# Fitting a minibinder to a selenocysteine-specific elongation factor

The surface this binder covers is a patchwork of helices and loops, where alanines, leucines and a phenylalanine lie among aspartates and exposed backbone. It belongs to the selenocysteine-specific elongation factor of Pseudomonadota. An 80-residue minibinder meets it with its first and third helices.

The target sequence, possibly one domain of the protein: MRNGPRLHLPGHAATLAPEESALAARLLPLLAAGAFDPPWVRDLARTLEQPEDRVRQLLRKLLRRGEVAQVVKDLFYHRDQMASLAALAGDLAARPEGLNAAAFRDATGLGRKRAIQILEFFDRVGYTRRLRDTHVLRNESAYGGARQAQ

The starting binder: SAAAEARRFIRRYQRRFQRMVIEGESLGALRRLVRRGRRRFRRRFLGRPGPEAALIALIYRNARRQFQSSLRLVDEAEAQ

In silico complex, binder last:
Amino acid sequence: MRNGPRLHLPGHAATLAPEESALAARLLPLLAAGAFDPPWVRDLARTLEQPEDRVRQLLRKLLRRGEVAQVVKDLFYHRDQMASLAALAGDLAARPEGLNAAAFRDATGLGRKRAIQILEFFDRVGYTRRLRDTHVLRNESAYGGARQAQ
Amino acid sequence: SAAAEARRFIRRYQRRFQRMVIEGESLGALRRLVRRGRRRFRRRFLGRPGPEAALIALIYRNARRQFQSSLRLVDEAEAQ
Repeated sequence: MRNGPRLHLPGHAATLAPEESALAARLLPLLAAGAFDPPWVRDLARTLEQPEDRVRQLLRKLLRRGEVAQVVKDLFYHRDQMASLAALAGDLAARPEGLNAAAFRDATGLGRKRAIQILEFFDRVGYTRRLRDTHVLRNESAYGGARQAQ
Repeated sequence: SAAAEARRFIRRYQRRFQRMVIEGESLGALRRLVRRGRRRFRRRFLGRPGPEAALIALIYRNARRQFQSSLRLVDEAEAQ
């Protein structure tokens, strides 16, 4: 349960057992195929024929490994799809209209609630900063700086 | 608007792609879907002057990245 003192090298921080690696290989394409609207844990578990708790435990390990991002409870994005969302947000922030919920919603086709949740995630991880009704790039996260590796 | 139509076009292909992955369709079938969608999108939406041209190109570039990533993951999963 609590094994915090055992975190050593980034490459070994969340080593996957063979069974977990096999499940991840099935799970990650399903997440990525959902693009901007990935399946919830409940849907993943149903498709994979696995208990929800097992899927959550695996996703938590994948989160620590940087292979997924968690936007809200039970909603995870594949790293590459989130990077695509971040790139889109950055392009919108460079436009005269700026990055706001309406612009992000219109560019992604997502509902307003989900668009706001993703923008708030970007604020939380330091990719953007809220400025009144817009978000401006900070470029101090993995999404802005890619070189940070972490 | 033209950007909204382009977005809906992409979302239709994304949903179809997702269903095909869930149903275990072959990598070849997935590649053919993406190639057809890309060709049709370019013919219908790209290269047209207008106030939304830059936004449509951005939507297209982002969608290409997403499909390429998804195809790579399916390919890797089939390899083992």

Each edit is made to the best design so far and judged against it. However plausible, the structures and binding effects described here are computed predictions, not measurements.

## Design 1: leucine 58 to tryptophan

Leu58, in the binder's third helix, rests against the target's Leu88 and Asp91. Tryptophan here is predicted to diminish binding sharply. It still meets Leu88 and hydrogen-bonds to Asp91, but binder Arg61 loses its salt bridge to Asp91, and binder Gln66 loses some contacts too. The bulky ring probably displaces the helix, and leucine stays.

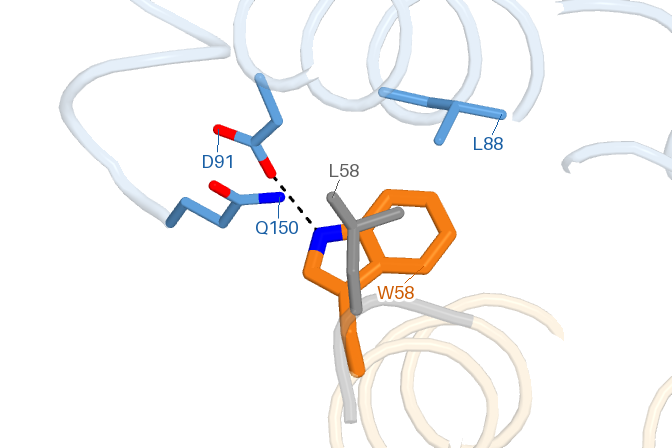
Leucine 58 (gray) to tryptophan (orange), with target residues including Leu88 and Asp91 in blue. Dashes in these pictures mark polar contacts in a single prediction; the description keeps to bonds found in a majority of the models.

## Design 2: isoleucine 59 to methionine

Next along the helix, Ile59 only grazes the target's Ala107. With methionine, the modelled interface improves. The longer, more flexible side chain settles against Ala107, perhaps closing a small gap. The edit is carried forward.

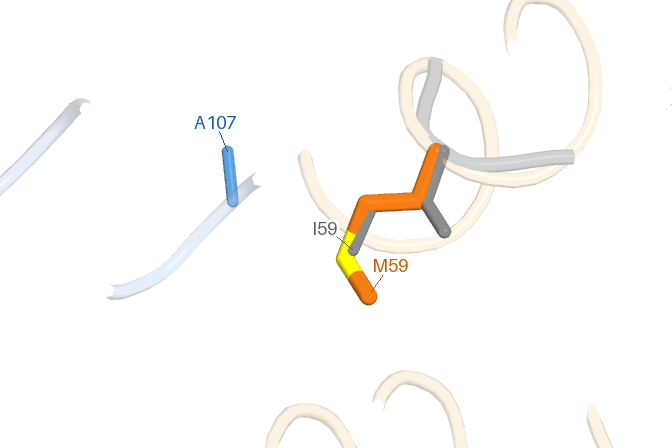
Isoleucine 59 to methionine, beside target Ala107.

## Design 3: arginine 7 to lysine

Arg7, in the binder's first helix, hydrogen-bonds to the backbone of target Asp106 and lies against that residue, Thr108 and Gly109. Lysine is expected to reduce affinity. Only the Gly109 contact survives. Since the charge is unchanged, the likely loss is arginine's reach and its flat, hydrogen-bonding tip. Arginine remains.

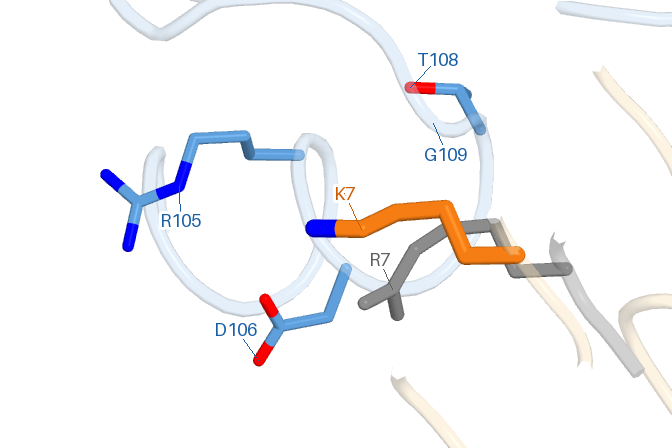
Arginine 7 to lysine, near target Asp106, Thr108 and Gly109.

## Design 4: leucine 73 to isoleucine

Late in the third helix, Leu73 touches the target's Pro29 and His78. Isoleucine is predicted to stabilize the complex. It keeps both partners and adds target Leu28 and Ala32, so its branching seems to suit this largely nonpolar patch. Binder Ala77 also reaches Pro29, while binder Ser69 stops leaning on target Asp80. This becomes the best design so far.

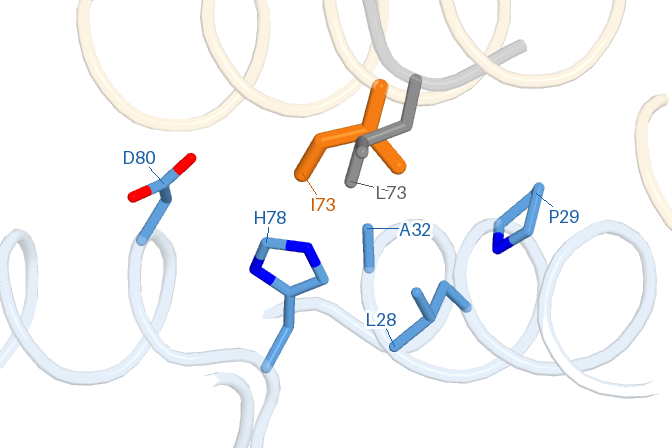
Leucine 73 to isoleucine, among target Leu28, Pro29, Ala32 and His78.

## Design 5: serine 70 to asparagine

A turn earlier, binder Ser70 hydrogen-bonds to the target's Gln81 and the backbone of its Ala32. Asparagine leaves predicted binding about the same. It bonds to the backbones of target Ala32 and Ala33 but lets go of Gln81, apparently an even trade. Serine is retained.

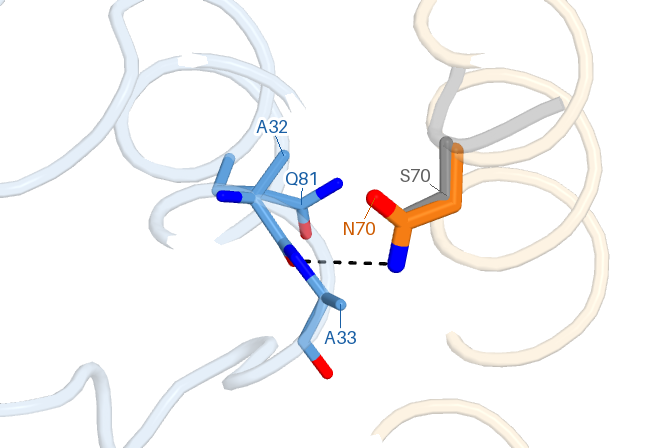
Serine 70 to asparagine, with target Ala32, Ala33 and Gln81.

## Design 6: isoleucine 73 to asparagine

The binder's Ile73 nestles among target Leu28, Pro29, Ala32 and His78. With asparagine, the modelled interface deteriorates badly. A hydrogen bond to His78 appears, but the Leu28 and Pro29 contacts vanish. A polar amide is probably poor cover for these hydrocarbon side chains, and isoleucine keeps its place.

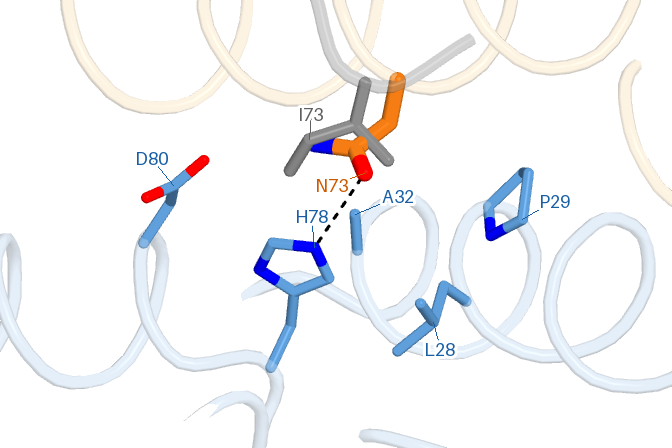
Isoleucine 73 to asparagine, among target Leu28, Pro29, Ala32 and His78.

## Design 7: asparagine 62 to valine

Midway along the third helix, Asn62 touches target Leu88 and hydrogen-bonds to the backbone of target Ser84. The valine design is inferior by the score. Valine keeps Leu88 and picks up target Phe36, but loses the bond. Its short, branched shape may fill too little of the space to compensate. The edit is dropped.

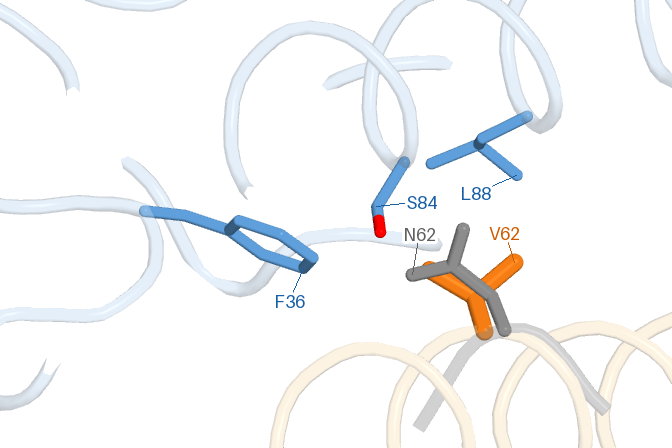
Asparagine 62 to valine, facing target Phe36, Ser84 and Leu88.

## Design 8: glutamine 66 to threonine

One turn on, binder Gln66 contacts the target's Ala35 and Gln81, with a backbone hydrogen bond to the latter. Threonine is predicted to boost binding. It preserves the Gln81 interactions and exchanges Ala35 for target Phe36. Contact with that aromatic ring may outweigh the links that binder Asn62 and Arg65 lose to target Ser84. Thr66 joins Met59 and Ile73 in the best design so far.

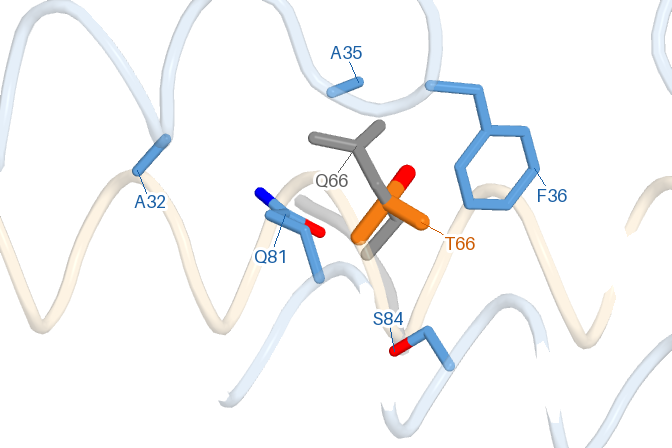
Glutamine 66 to threonine, near target Ala35, Phe36 and Gln81.

## Design 9: glutamine 80 to lysine

Gln80, at the binder's tail, brushes the target's Ser21 and Ala25. Lysine is expected to leave affinity essentially unchanged. It finds no lasting partner, though binder Arg65 regains target Ser84. The tail is probably too peripheral to matter much, and glutamine stays.

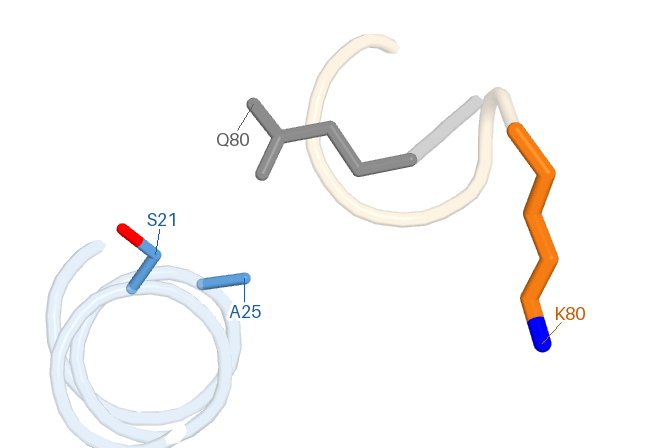
Glutamine 80 to lysine, with target Ser21 and Ala25.

## Design 10: serine 70 to tyrosine

Binder Ser70 bridges the target's Ala32 backbone and Gln81 through hydrogen bonds. Tyrosine is predicted to destabilize the complex severely. It lies against target Ala32, Ala35 and Gln81 but makes neither bond. Although binder Asn62 recovers its bond to target Ser84, binder Leu58, Thr66 and Ile73 lose target Leu88, Phe36 and Leu28, respectively. The ring likely wedges the surfaces apart, and the edit is discarded.

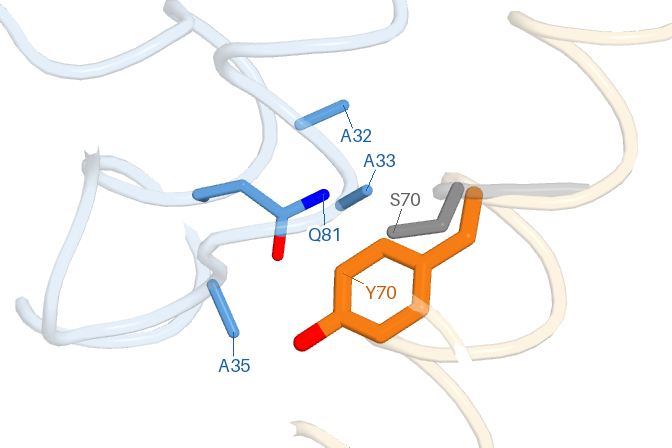
Serine 70 to tyrosine, beside target Ala32, Ala35 and Gln81.

## Design 11: arginine 72 to histidine

Arg72, on the third helix, forms a salt bridge with target Asp80. The histidine design is about level by the score. Histidine makes no persistent contact, which suggests the bridge adds little, as is common for charge pairs exposed to water. Arginine is kept.

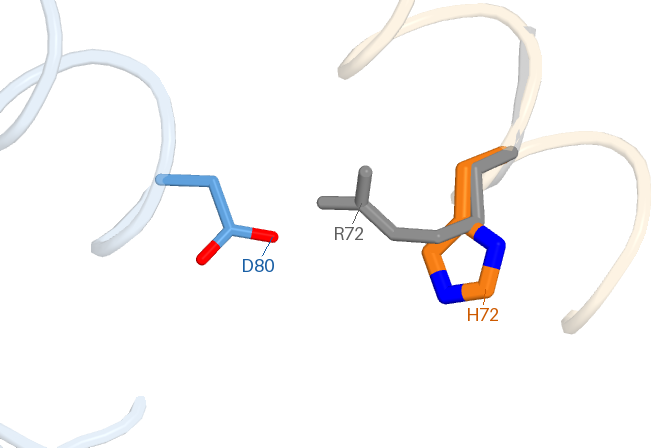
Arginine 72 to histidine, near target Asp80.

## Design 12: asparagine 62 to leucine

In the best design so far, Asn62 sits against target Phe36 and Leu88. With leucine, predicted binding holds steady. It gives up Leu88 but spans target Phe36, Ser84, Leu85 and Thr108, while contacts elsewhere come and go. The site seems to accept a nonpolar side chain with enough reach, but asparagine remains.

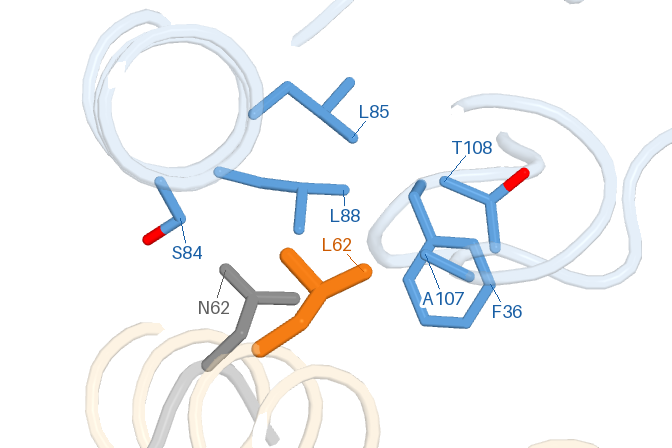
Asparagine 62 to leucine, among target Phe36, Ser84, Leu85, Leu88 and Thr108.

## Design 13: valine 74 to serine

Near the end of the third helix, Val74 skims target Pro29. Serine makes no appreciable difference to expected affinity. It has just as little contact with Pro29, so the position appears marginal. Elsewhere, the first helix gains contacts and binder Leu58 loses target Leu88. The edit is not adopted.

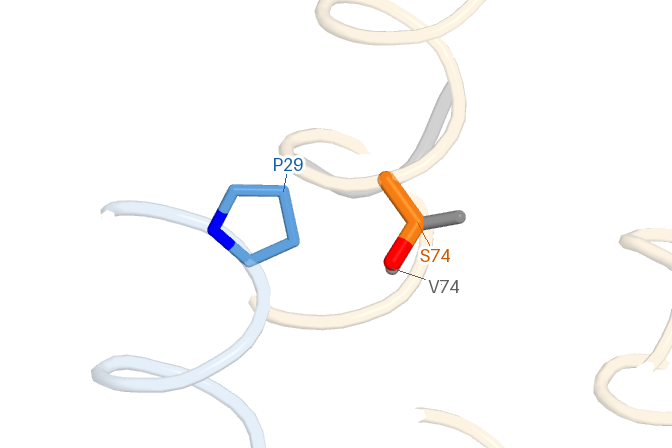
Valine 74 to serine, beside target Pro29.

## Design 14: phenylalanine 17 to serine

Phe17, in the first helix, leans on target Ala33. With serine, the complex is predicted to be about as stable. Serine hardly reaches Ala33, while binder Asn62 and Arg65 form hydrogen bonds to target Ser84. Either the ring contributes little or these bonds offset its loss. Phenylalanine stays.

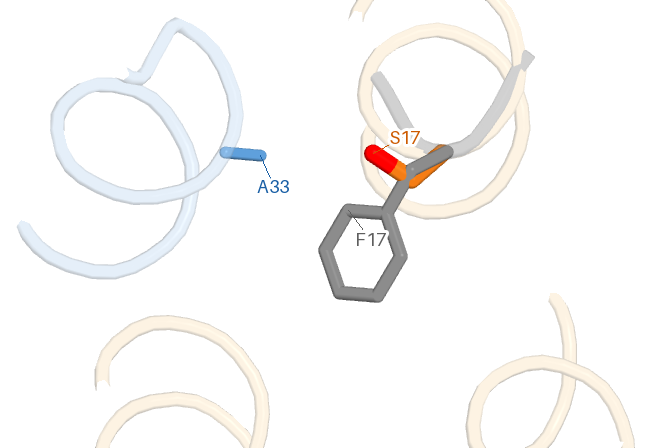
Phenylalanine 17 to serine, next to target Ala33.

## Design 15: methionine 59 to isoleucine

Binder Met59 now has only glancing contact with target Asp106 and Ala107. Restoring isoleucine is roughly neutral by the score. Isoleucine sits against Ala107 this time, as does binder Leu55. Methionine's earlier advantage may have faded as the edits at 66 and 73 adjusted the fit, though the contacts cannot settle that. Methionine is retained.

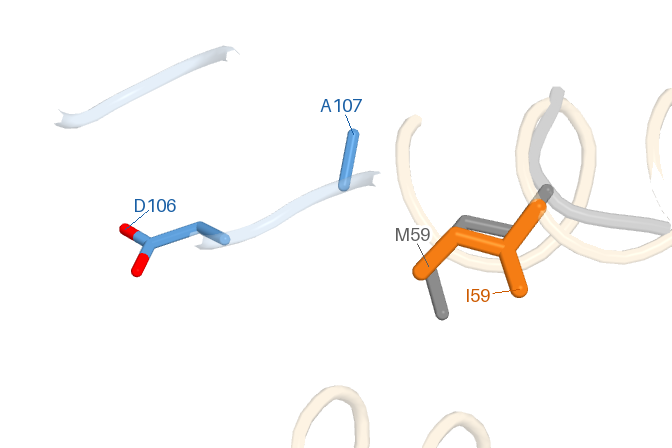
Methionine 59 to isoleucine, with target Asp106 and Ala107.

## Design 16: leucine 58 to proline

Binder Leu58 still lies against the target's Leu88 and Asp91. Proline is expected to reduce affinity greatly. No reliable bound arrangement emerges, so there are no contacts to interpret. Proline lacks the backbone hydrogen that a helix depends on and probably distorts this one. Leucine stays.

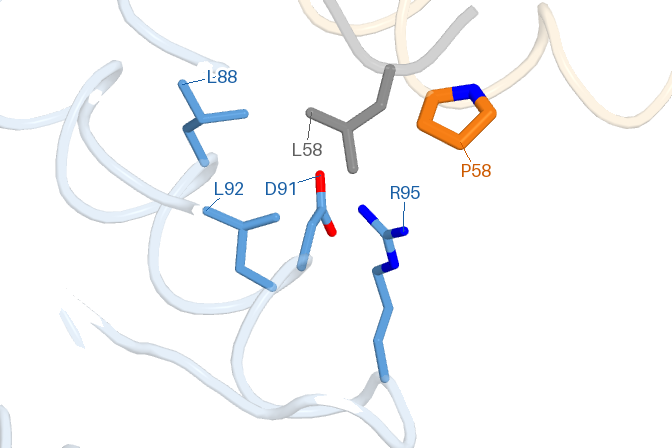
Leucine 58 to proline, near target Leu88, Asp91, Leu92 and Arg95.

## What this target wants from a binder

The best design overall: SAAAEARRFIRRYQRRFQRMVIEGESLGALRRLVRRGRRRFRRRFLGRPGPEAALIALMYRNARRTFQSSLRIVDEAEAQ

It carries three edits: isoleucine 59 to methionine, glutamine 66 to threonine and leucine 73 to isoleucine. It is far superior to the start by the score, and its interface is predicted with confidence.

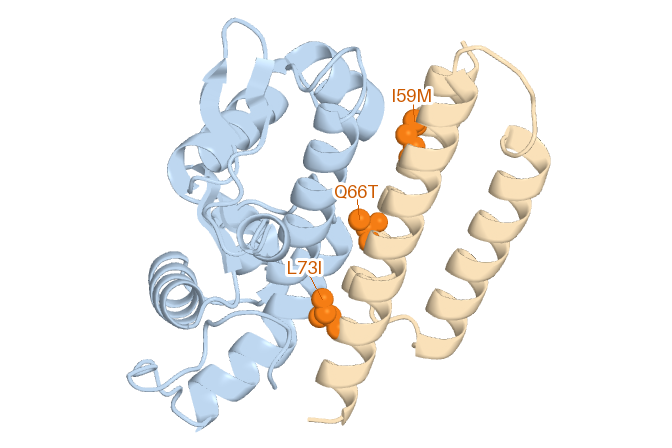
The final complex, with the target pale blue, the binder pale orange and the edited side chains as orange spheres.

The predictions favor modestly sized side chains along one face of the binder's third helix. They prefer leucine at 58 against target Leu88, threonine at 66 against target Phe36 and Gln81, and isoleucine at 73 on the nonpolar patch around target Pro29. Position 70 suits a small hydrogen-bonding residue, serine or asparagine, while 62 takes asparagine or leucine. On the first helix, arginine at 7 is favored for reaching the backbone of target Asp106.

Binder positions 17, 72, 74 and 80 tolerate the replacements tried, and 59 accepts methionine or isoleucine in the final setting. The predictions count against lysine at 7 and valine at 62, and most heavily against bulky rings at 58 or 70, a polar amide at 73 and proline within the helix at 58.